User: The target is a tRNA ligase phosphodiesterase domain-containing protein from Trypanosoma.

Target sequence: MPKKCAIWRCASRKQTVRSAVGEDECESFLRLFPRPVEYAAIQIASPERLLALVPPAMLDGKEVQAAFHVTTLFVGRGGCRDPVLLQRLVELRGTPIQLTLTCVVSDARGTAIAVRNEGEFPCQNAHPHITVANAQGVPAAYSNELLDDARADDPSRTVARLPAGTCVCGTFDFVFR

Starting minibinder: MLRRVAERAFEAFEDSREYPYSGEFFFNFALNFALFVKENGSGFSEEELDRRFERFGERFKERYEEDERFQ

Predicted complex (target, then binder):
């Protein structure tokens, strides 16, 4: 019988081989994540520096975020079953990363900064971004619609290019529910 | 080694599809165990990993059942 199935099955009682693993090790393991992970993200180090990059007119009528991040993986209730991605996220945790910013994009409902990703970090969004501000009631995921390629010629969008080489620093981490 | 830990956890998820644990549960277990191995696990044999996988799995299941956020 495959050993990999034994601890997750409910259908039968089996005599469990006693583990030599001590209680101190179990407690160390359990303390790593006290709550479920909601998503993985690169947390921006300096909110003030980031906001200074955004033309004030693009913030009008919107609620500005208190802190900024680039979502790399949304976990939610479905989880993620990619072992290569999991390995990479574990390796990246707590590491600093420099993010290259390309433009600020806005419409009536949201304002986001586009982030370059040519392999610099894992990201499941087609358009990696930092959500800066949303109008009241607009969901956090709206920036994906704002940055959608189908809207490239949409006159309701304003695009402000950032100088080449514009960058900010962040730290890769997990965000808990 | 980290990839093998993740593969073990996701294999357990596939085997438990008639059991109520979610993909969220297995992701969090896999992540937590992989972080533990990264911090402490250099040099574990496969047998030592198997023992920890089983023991930590039972303790994580107990924590999951006690924490209503997983419900």
């Amino acid at each position: 019988m495959p050993k990999k199935c034994a601890i997750w099955r409910c259908a039968s009682r089996k005599q469990t081989v006693r583990s030599a693993v001590g209680e101190d090790e179990c407690e160390s393991f359990l303390r790593l994540f006290p709550r479920p992970v909601e998503y993985a993200a690169i947390q921006i180090a300096s909110p003030e520096r980031l906001l200074a990059l955004v033309p004030p007119a693009m913030l009008d009528g919107k609620e500005v975020q208190a802190a900024f991040h680039v979502t790399t993986l949304f976990v939610g209730r479905g989880g993620c079953r990619d072992p290569v991605l999991l390995q990479r996220l574990v390796e990246l945790r707590g590491t600093p990363i420099q993010l290259t910013l390309t433009c600020v994009v806005s419409d009536a409902r949201g304002t986001a900064i586009a982030v370059r990703n040519e392999g610099e970090f894992p990201c499941q969004n087609a358009h990696p971004h930092i959500t800066v501000a949303n109008a009241q009631g607009v969901p956090a995921a709206y920036s994906n619609e704002l940055l959608d390629d189908a809207r490239a010629d949409d006159p309701s969008r304003t695009v402000a290019r950032l100088p080449a080489g514009t960058c900010v620093c962040g730290t890769f981490d997990f965000v808990f529910r | 080694m980290l990839r093998r830990v993740a593969e073990r956890a996701f294999e357990a998820f596939e085997d438990s599809r008639e059991y109520p644990y979610s993909g969220e549960f297995f992701f969090n277990f896999a992540l937590n165990f992989a972080l533990f191995v990264k911090e402490n696990g250099s040099g574990f044999s496969e047998e030592e990993l198997d023992r920890r996988f089983e023991r930590f799995g039972e303790r994580f299941k107990e924590r999951y059942e006690e924490d209503e956020r997983f419900q």

All structures and binding effects discussed here are computed predictions, not measurements.

What does F33L do? Binder F33 only grazes target F29.

Reply: Predicted affinity is essentially unchanged, so the parent sequence stays. Leucine packs against target F29, but this small hydrophobic contact seems to add little.

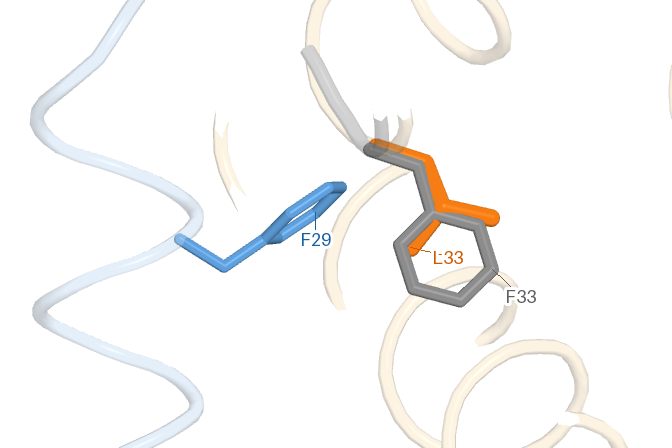
F33L beside target F29, with the old side chain in gray, the new one in orange and target residues in blue. Dashes in these pictures mark polar contacts in a single prediction; only those that persist from model to model count as bonds in the text.

User: Binder R55 rests against target S19, V21 and C26 and forms a salt bridge with E23. What about R55F?

Reply: No real change in affinity is expected, and the edit is not kept. The ring lies against target R18, G22, E23 and C26, perhaps making up for the lost salt bridge.

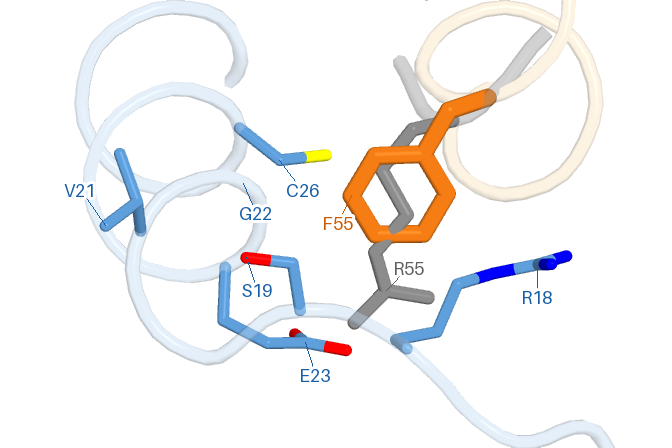
R55F with target R18, S19, V21, G22, E23 and C26.

User: And E24D+F53M? Binder E24 has a backbone hydrogen bond with target R77 and a salt bridge with R177, while binder F53 touches target W8.

Reply: The pair is predicted to be neutral, leaving the parent sequence in place. Aspartate preserves both polar interactions, and methionine merely brushes target I7, suggesting that the ring at 53 is dispensable.

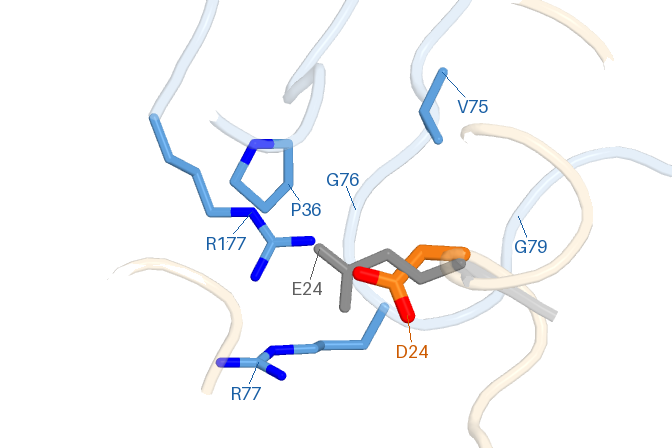
E24D near target R77 and R177.

User: In F26W+R69H, binder F26 contacts target W8, and binder R69 sits by the like-charged target R35 while its backbone bonds to R177. What happens?

Reply: Expected affinity holds steady, so neither edit is adopted. Tryptophan meets target P2 instead, and binder A12, F25 and F29 also leave target W8. Histidine still touches target R35, without the bond to R177. Reduced repulsion may offset these losses.

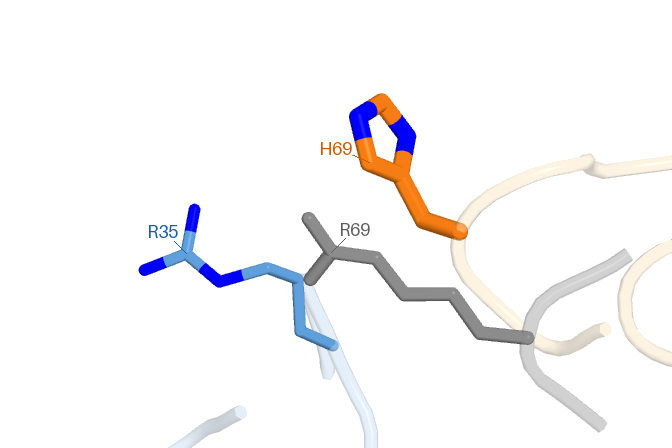
R69H beside target R35, with the old binder superimposed on the new pose.

User: Binder G23 has only glancing contact with target R77, G78 and G79. How does G23D fare?

Reply: It should leave predicted affinity about where it is, and is set aside. Aspartate forms a salt bridge with target R81, but binder F13 loses contact with that arginine, so the effects may cancel.

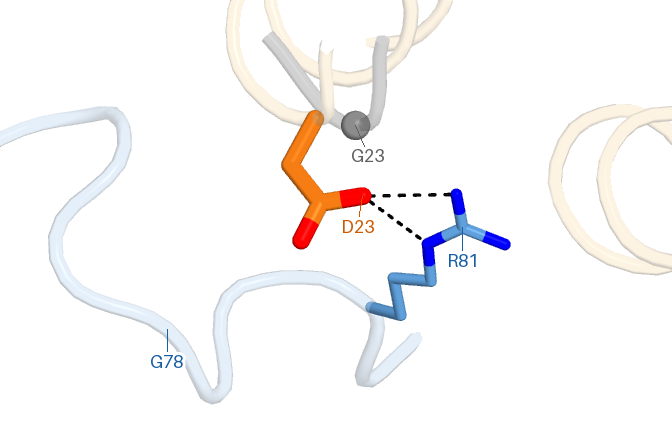
G23D with target G78 and R81.

User: What about R52L? Binder R52 lies against target V21 and forms a salt bridge with E25.

Reply: This edit is expected to reduce affinity sharply and is rejected. No reliable bound arrangement emerges. Leucine cannot pair with target E25, which suggests that this salt bridge matters.

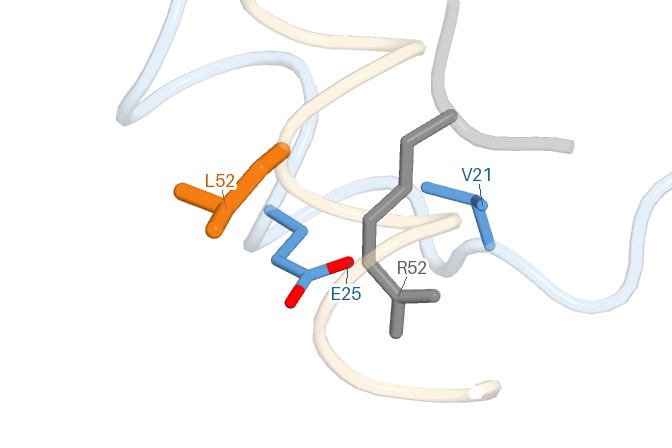
R52L superimposed on the parent's pose, with target V21 and E25.

User: How about E24D+L31K? Binder E24 engages target R77 and R177, and binder L31 nestles among target F33, V37, L86 and F174.

Reply: A large drop in affinity is predicted, so both are discarded. The complex has no dependable pose. Since E24D is tolerated alongside F53M, the likelier cause is lysine's charge entering a hydrophobic pocket.

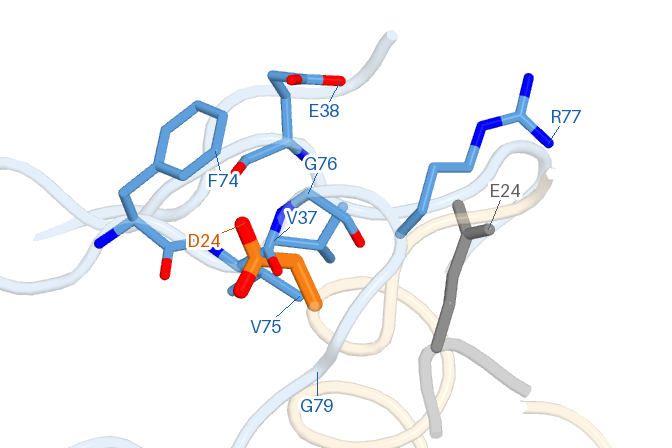
E24D overlaid on the parent's pose, near target V75, G76 and R77.

User: Binder F10 covers target C80, R81, D82 and P83. What does F10L do?

Reply: Its expected effect on affinity is negligible, and the parent sequence stands. Leucine retains target R81 and P83, so a smaller hydrophobic side chain apparently suffices.

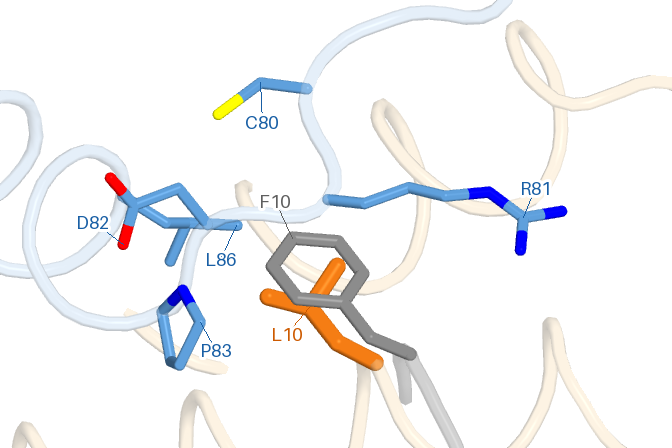
F10L with target C80, R81, D82, P83 and L86, the old binder overlaid on the new pose.

User: And K38S+F44M? Binder K38 leans on target V90 and hydrogen-bonds to its backbone, while binder F44 hardly reaches target E25.

Reply: Together they are expected to reduce affinity greatly and are dropped. The binder cannot be placed with confidence. Serine is probably too short to replace lysine's bond, though F44M could also disturb the binder's fold.

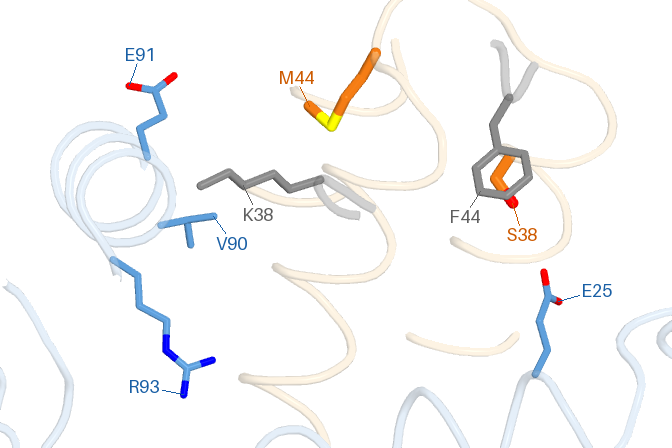
K38S+F44M placed on the parent's pose, with target E25, V90, E91 and R93.

User: Binder F13 touches target R81, and binder F56 sits on target V21, E25, C26 and F29. What comes of F13K+F56D?

Reply: Predicted affinity falls steeply, so the parent sequence remains. Lysine brings a positive charge near target R81, and aspartate only skims target C26, giving up the ring's broad packing. Either could be responsible.

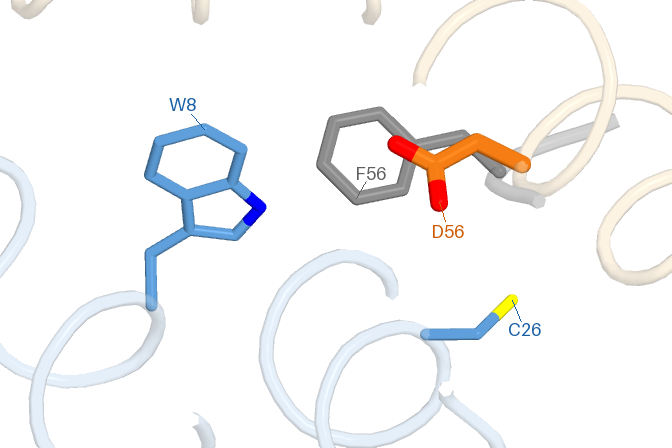
F56D with target W8 and C26, the old binder superimposed on the new pose.

User: What about A6E+L31I? Binder A6 fits against target P83 and L86, and binder L31 occupies the pocket by target F33.

Reply: This variant is also expected to reduce affinity substantially and is not retained. The binder shifts. Glutamate hydrogen-bonds to target Q87 but approaches the like-charged E91, while isoleucine trades target F33 for V75. Crowding at 6 or branching at 31 might explain the movement.

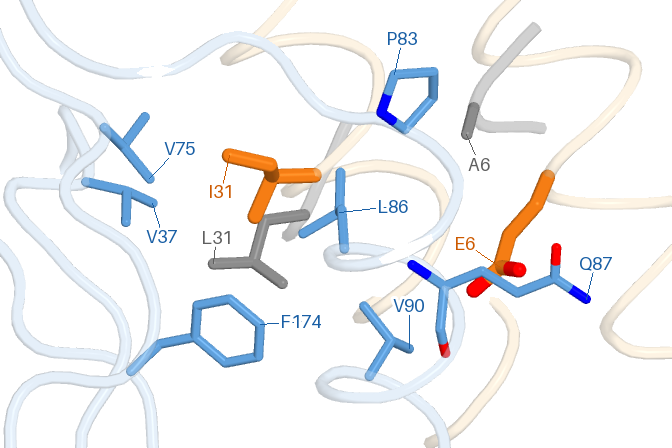
A6E+L31I with target V37, V75, P83, L86, Q87, V90 and F174.

User: Binder N32 touches target F29 and hydrogen-bonds to the backbone of target F29 and F33. What does N32A do?

Reply: It is expected to enhance affinity, and this variant becomes the parent sequence. Alanine packs against target F33. A small nonpolar group probably suits this aromatic patch better than an amide, whose hydrogen bonds may not repay the cost of shedding water.

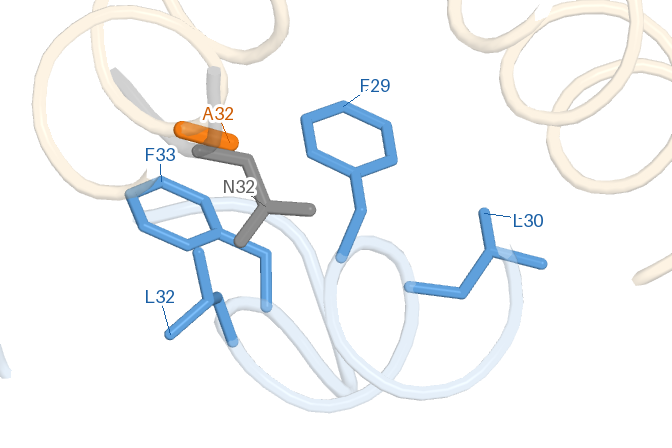
N32A with target F29, L30, L32 and F33.

User: On that parent, binder Y21 contacts target W8 and A11, and binder F56 contacts target C26 and F29. How does Y21R+F56L compare?

Reply: The pair is expected to reduce affinity, so it is not carried forward. Leucine keeps both contacts, whereas arginine leaves its patch and lands near the positive target R77 and R177. That points toward Y21R, without isolating it.

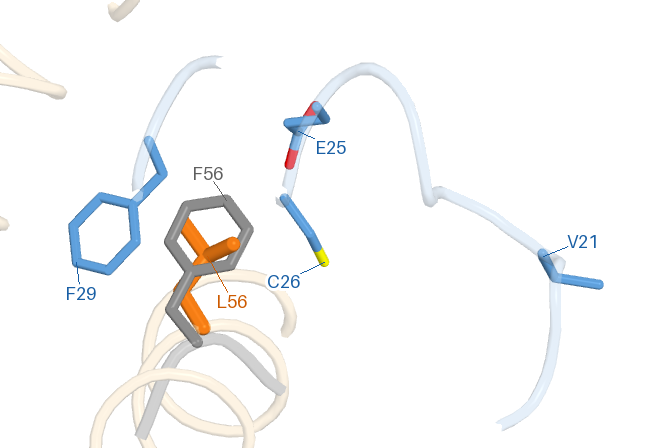
F56L with target V21, E25, C26 and F29.

User: Binder L35 lies against target F33, V90 and R93. What about L35F?

Reply: Lower affinity is predicted, and leucine stays. Phenylalanine touches the same residues, so the contacts do not explain the loss. The ring may simply fit less comfortably.

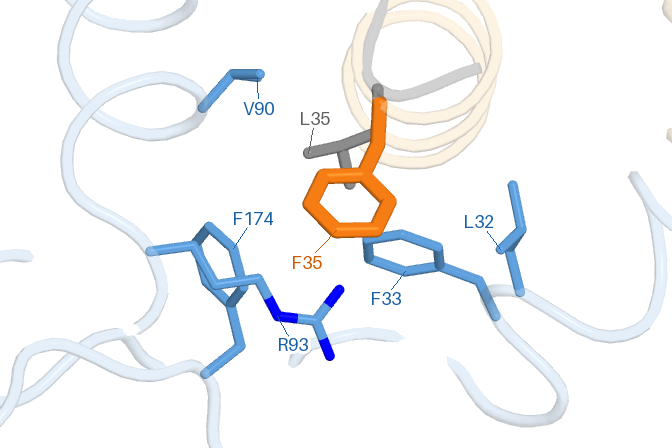
L35F with target L32, F33, V90, R93 and F174.

User: And E24A+R55E? Binder E24 now forms salt bridges with target R77 and R177, while binder R55 pairs with target E23 and touches C26.

Reply: These edits are expected to enhance affinity, and both join N32A in the parent sequence. Alanine rests against target R77 with a backbone hydrogen bond, and glutamate hydrogen-bonds to target S19. Elsewhere, binder P20, Y21 and R63 gain contacts with target C10, S12 and E27, respectively. The gain may reflect this wider adjustment, and neither edit can be credited alone.

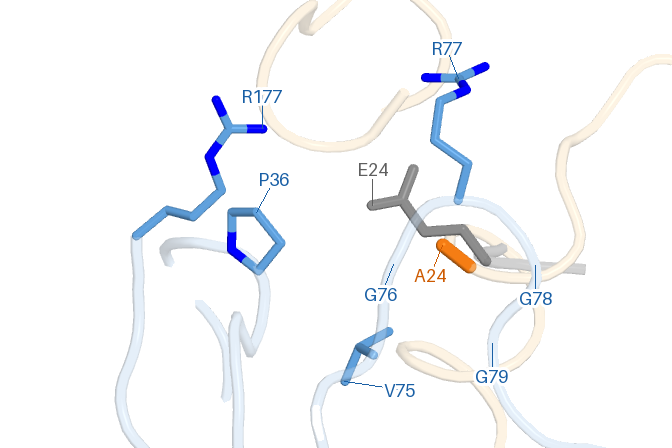
E24A with target P36, V75, G76, R77, G78, G79 and R177.

User: Binder Y21 now touches target W8 and bonds to the backbone of S12, and binder E54 contacts target I7. What does Y21H+E54K do?

Reply: It is expected to reduce affinity and is left out. Neither new side chain holds a stable target contact, the pose moves, and binder F25 and F26 leave target W8. Tyrosine may help secure this region, though E54K could contribute too.

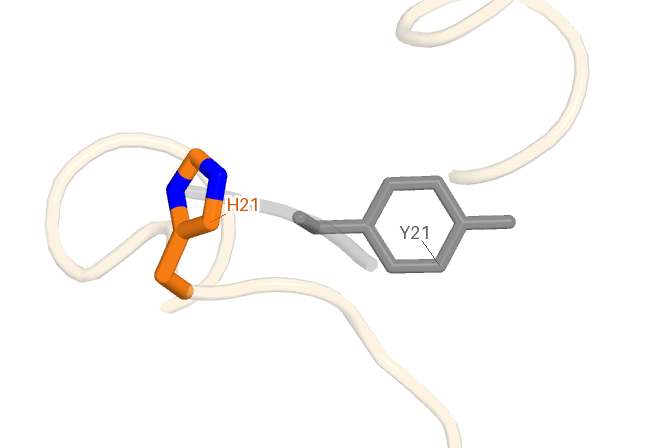
Y21H with the old binder overlaid on the new pose and no target residue near enough to show.

User: Binder E58 only brushes target I7, S12 and R13. How about E58V?

Reply: Affinity is predicted to decrease, so the parent sequence is kept. Valine packs against target I7, but binder P20 loses target C10 and binder Y21 loses its bond to target S12. The new contact may come at the expense of that loop's fit.

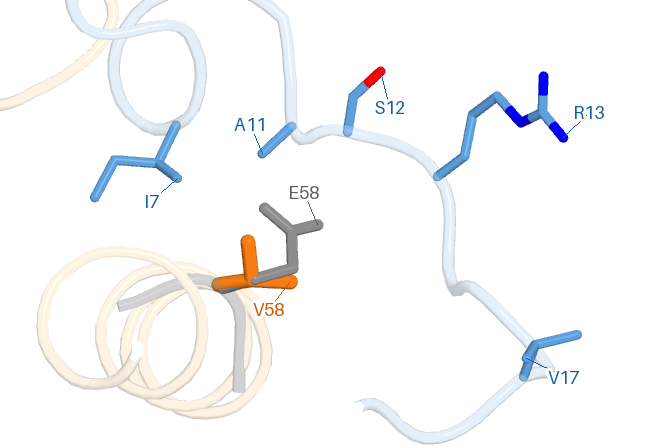
E58V with target I7, A11, S12, R13 and V17.

User: What happens with K38F, where binder K38 touches target V90 and bonds to its backbone?

Reply: A severe reduction in affinity is expected, and lysine is retained. No trustworthy pose is found. Phenylalanine cannot donate the side-chain hydrogen bond, and its loss would also fit the result for K38S+F44M.

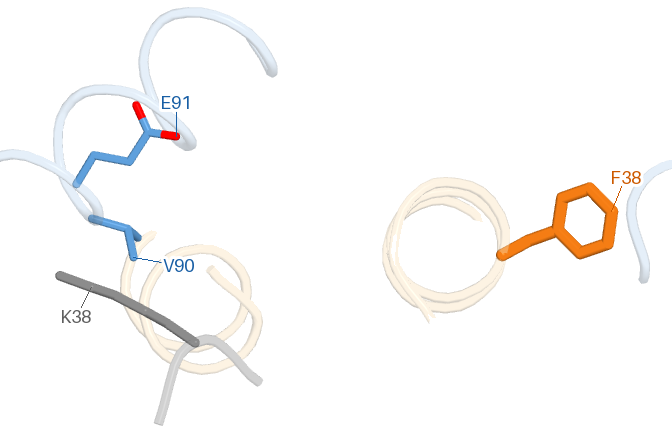
K38F superimposed on the parent's pose, with target V90 and E91.

User: Which design ranks best overall, and what does this target want?

Reply: The best carries E24A+N32A+R55E. It is expected to enhance affinity over the starting design, and its modelled interface is confident.

Final sequence: MLRRVAERAFEAFEDSREYPYSGAFFFNFALAFALFVKENGSGFSEEELDRRFEEFGERFKERYEEDERFQ

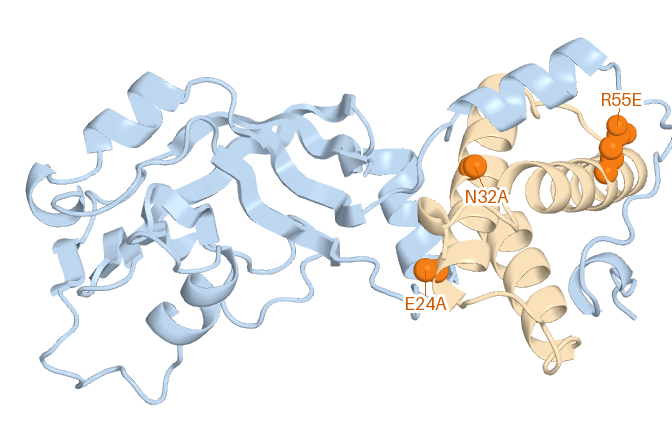
The final complex, with the target pale blue, the binder pale orange and the side chains that differ from the start as orange spheres.

The predictions favor a hydrophobic center on the binder's second helix. Binder F27 and L31 pack around target L86, with small A32 and leucine at 35 against target F33. Single edits support alanine over asparagine at 32 and leucine over phenylalanine at 35. They also favor two long, basic side chains: binder K38 reaching the backbone of target V90, and binder R52 pairing with target E25.

Evidence from paired edits is less certain. It favors leucine at 31, a small residue at 6, a hydrophobic residue at 56, tyrosine at 21 beside target W8, and A24 together with E55. Binder positions 10 and 33 tolerate leucine, and the original salt bridges at 24 and 55 appear dispensable.

The predictions argue against charges in the hydrophobic patches, new positive residues beside the target's arginines, and valine in place of binder E58. An added contact alone is a poor guide, since it can displace others nearby.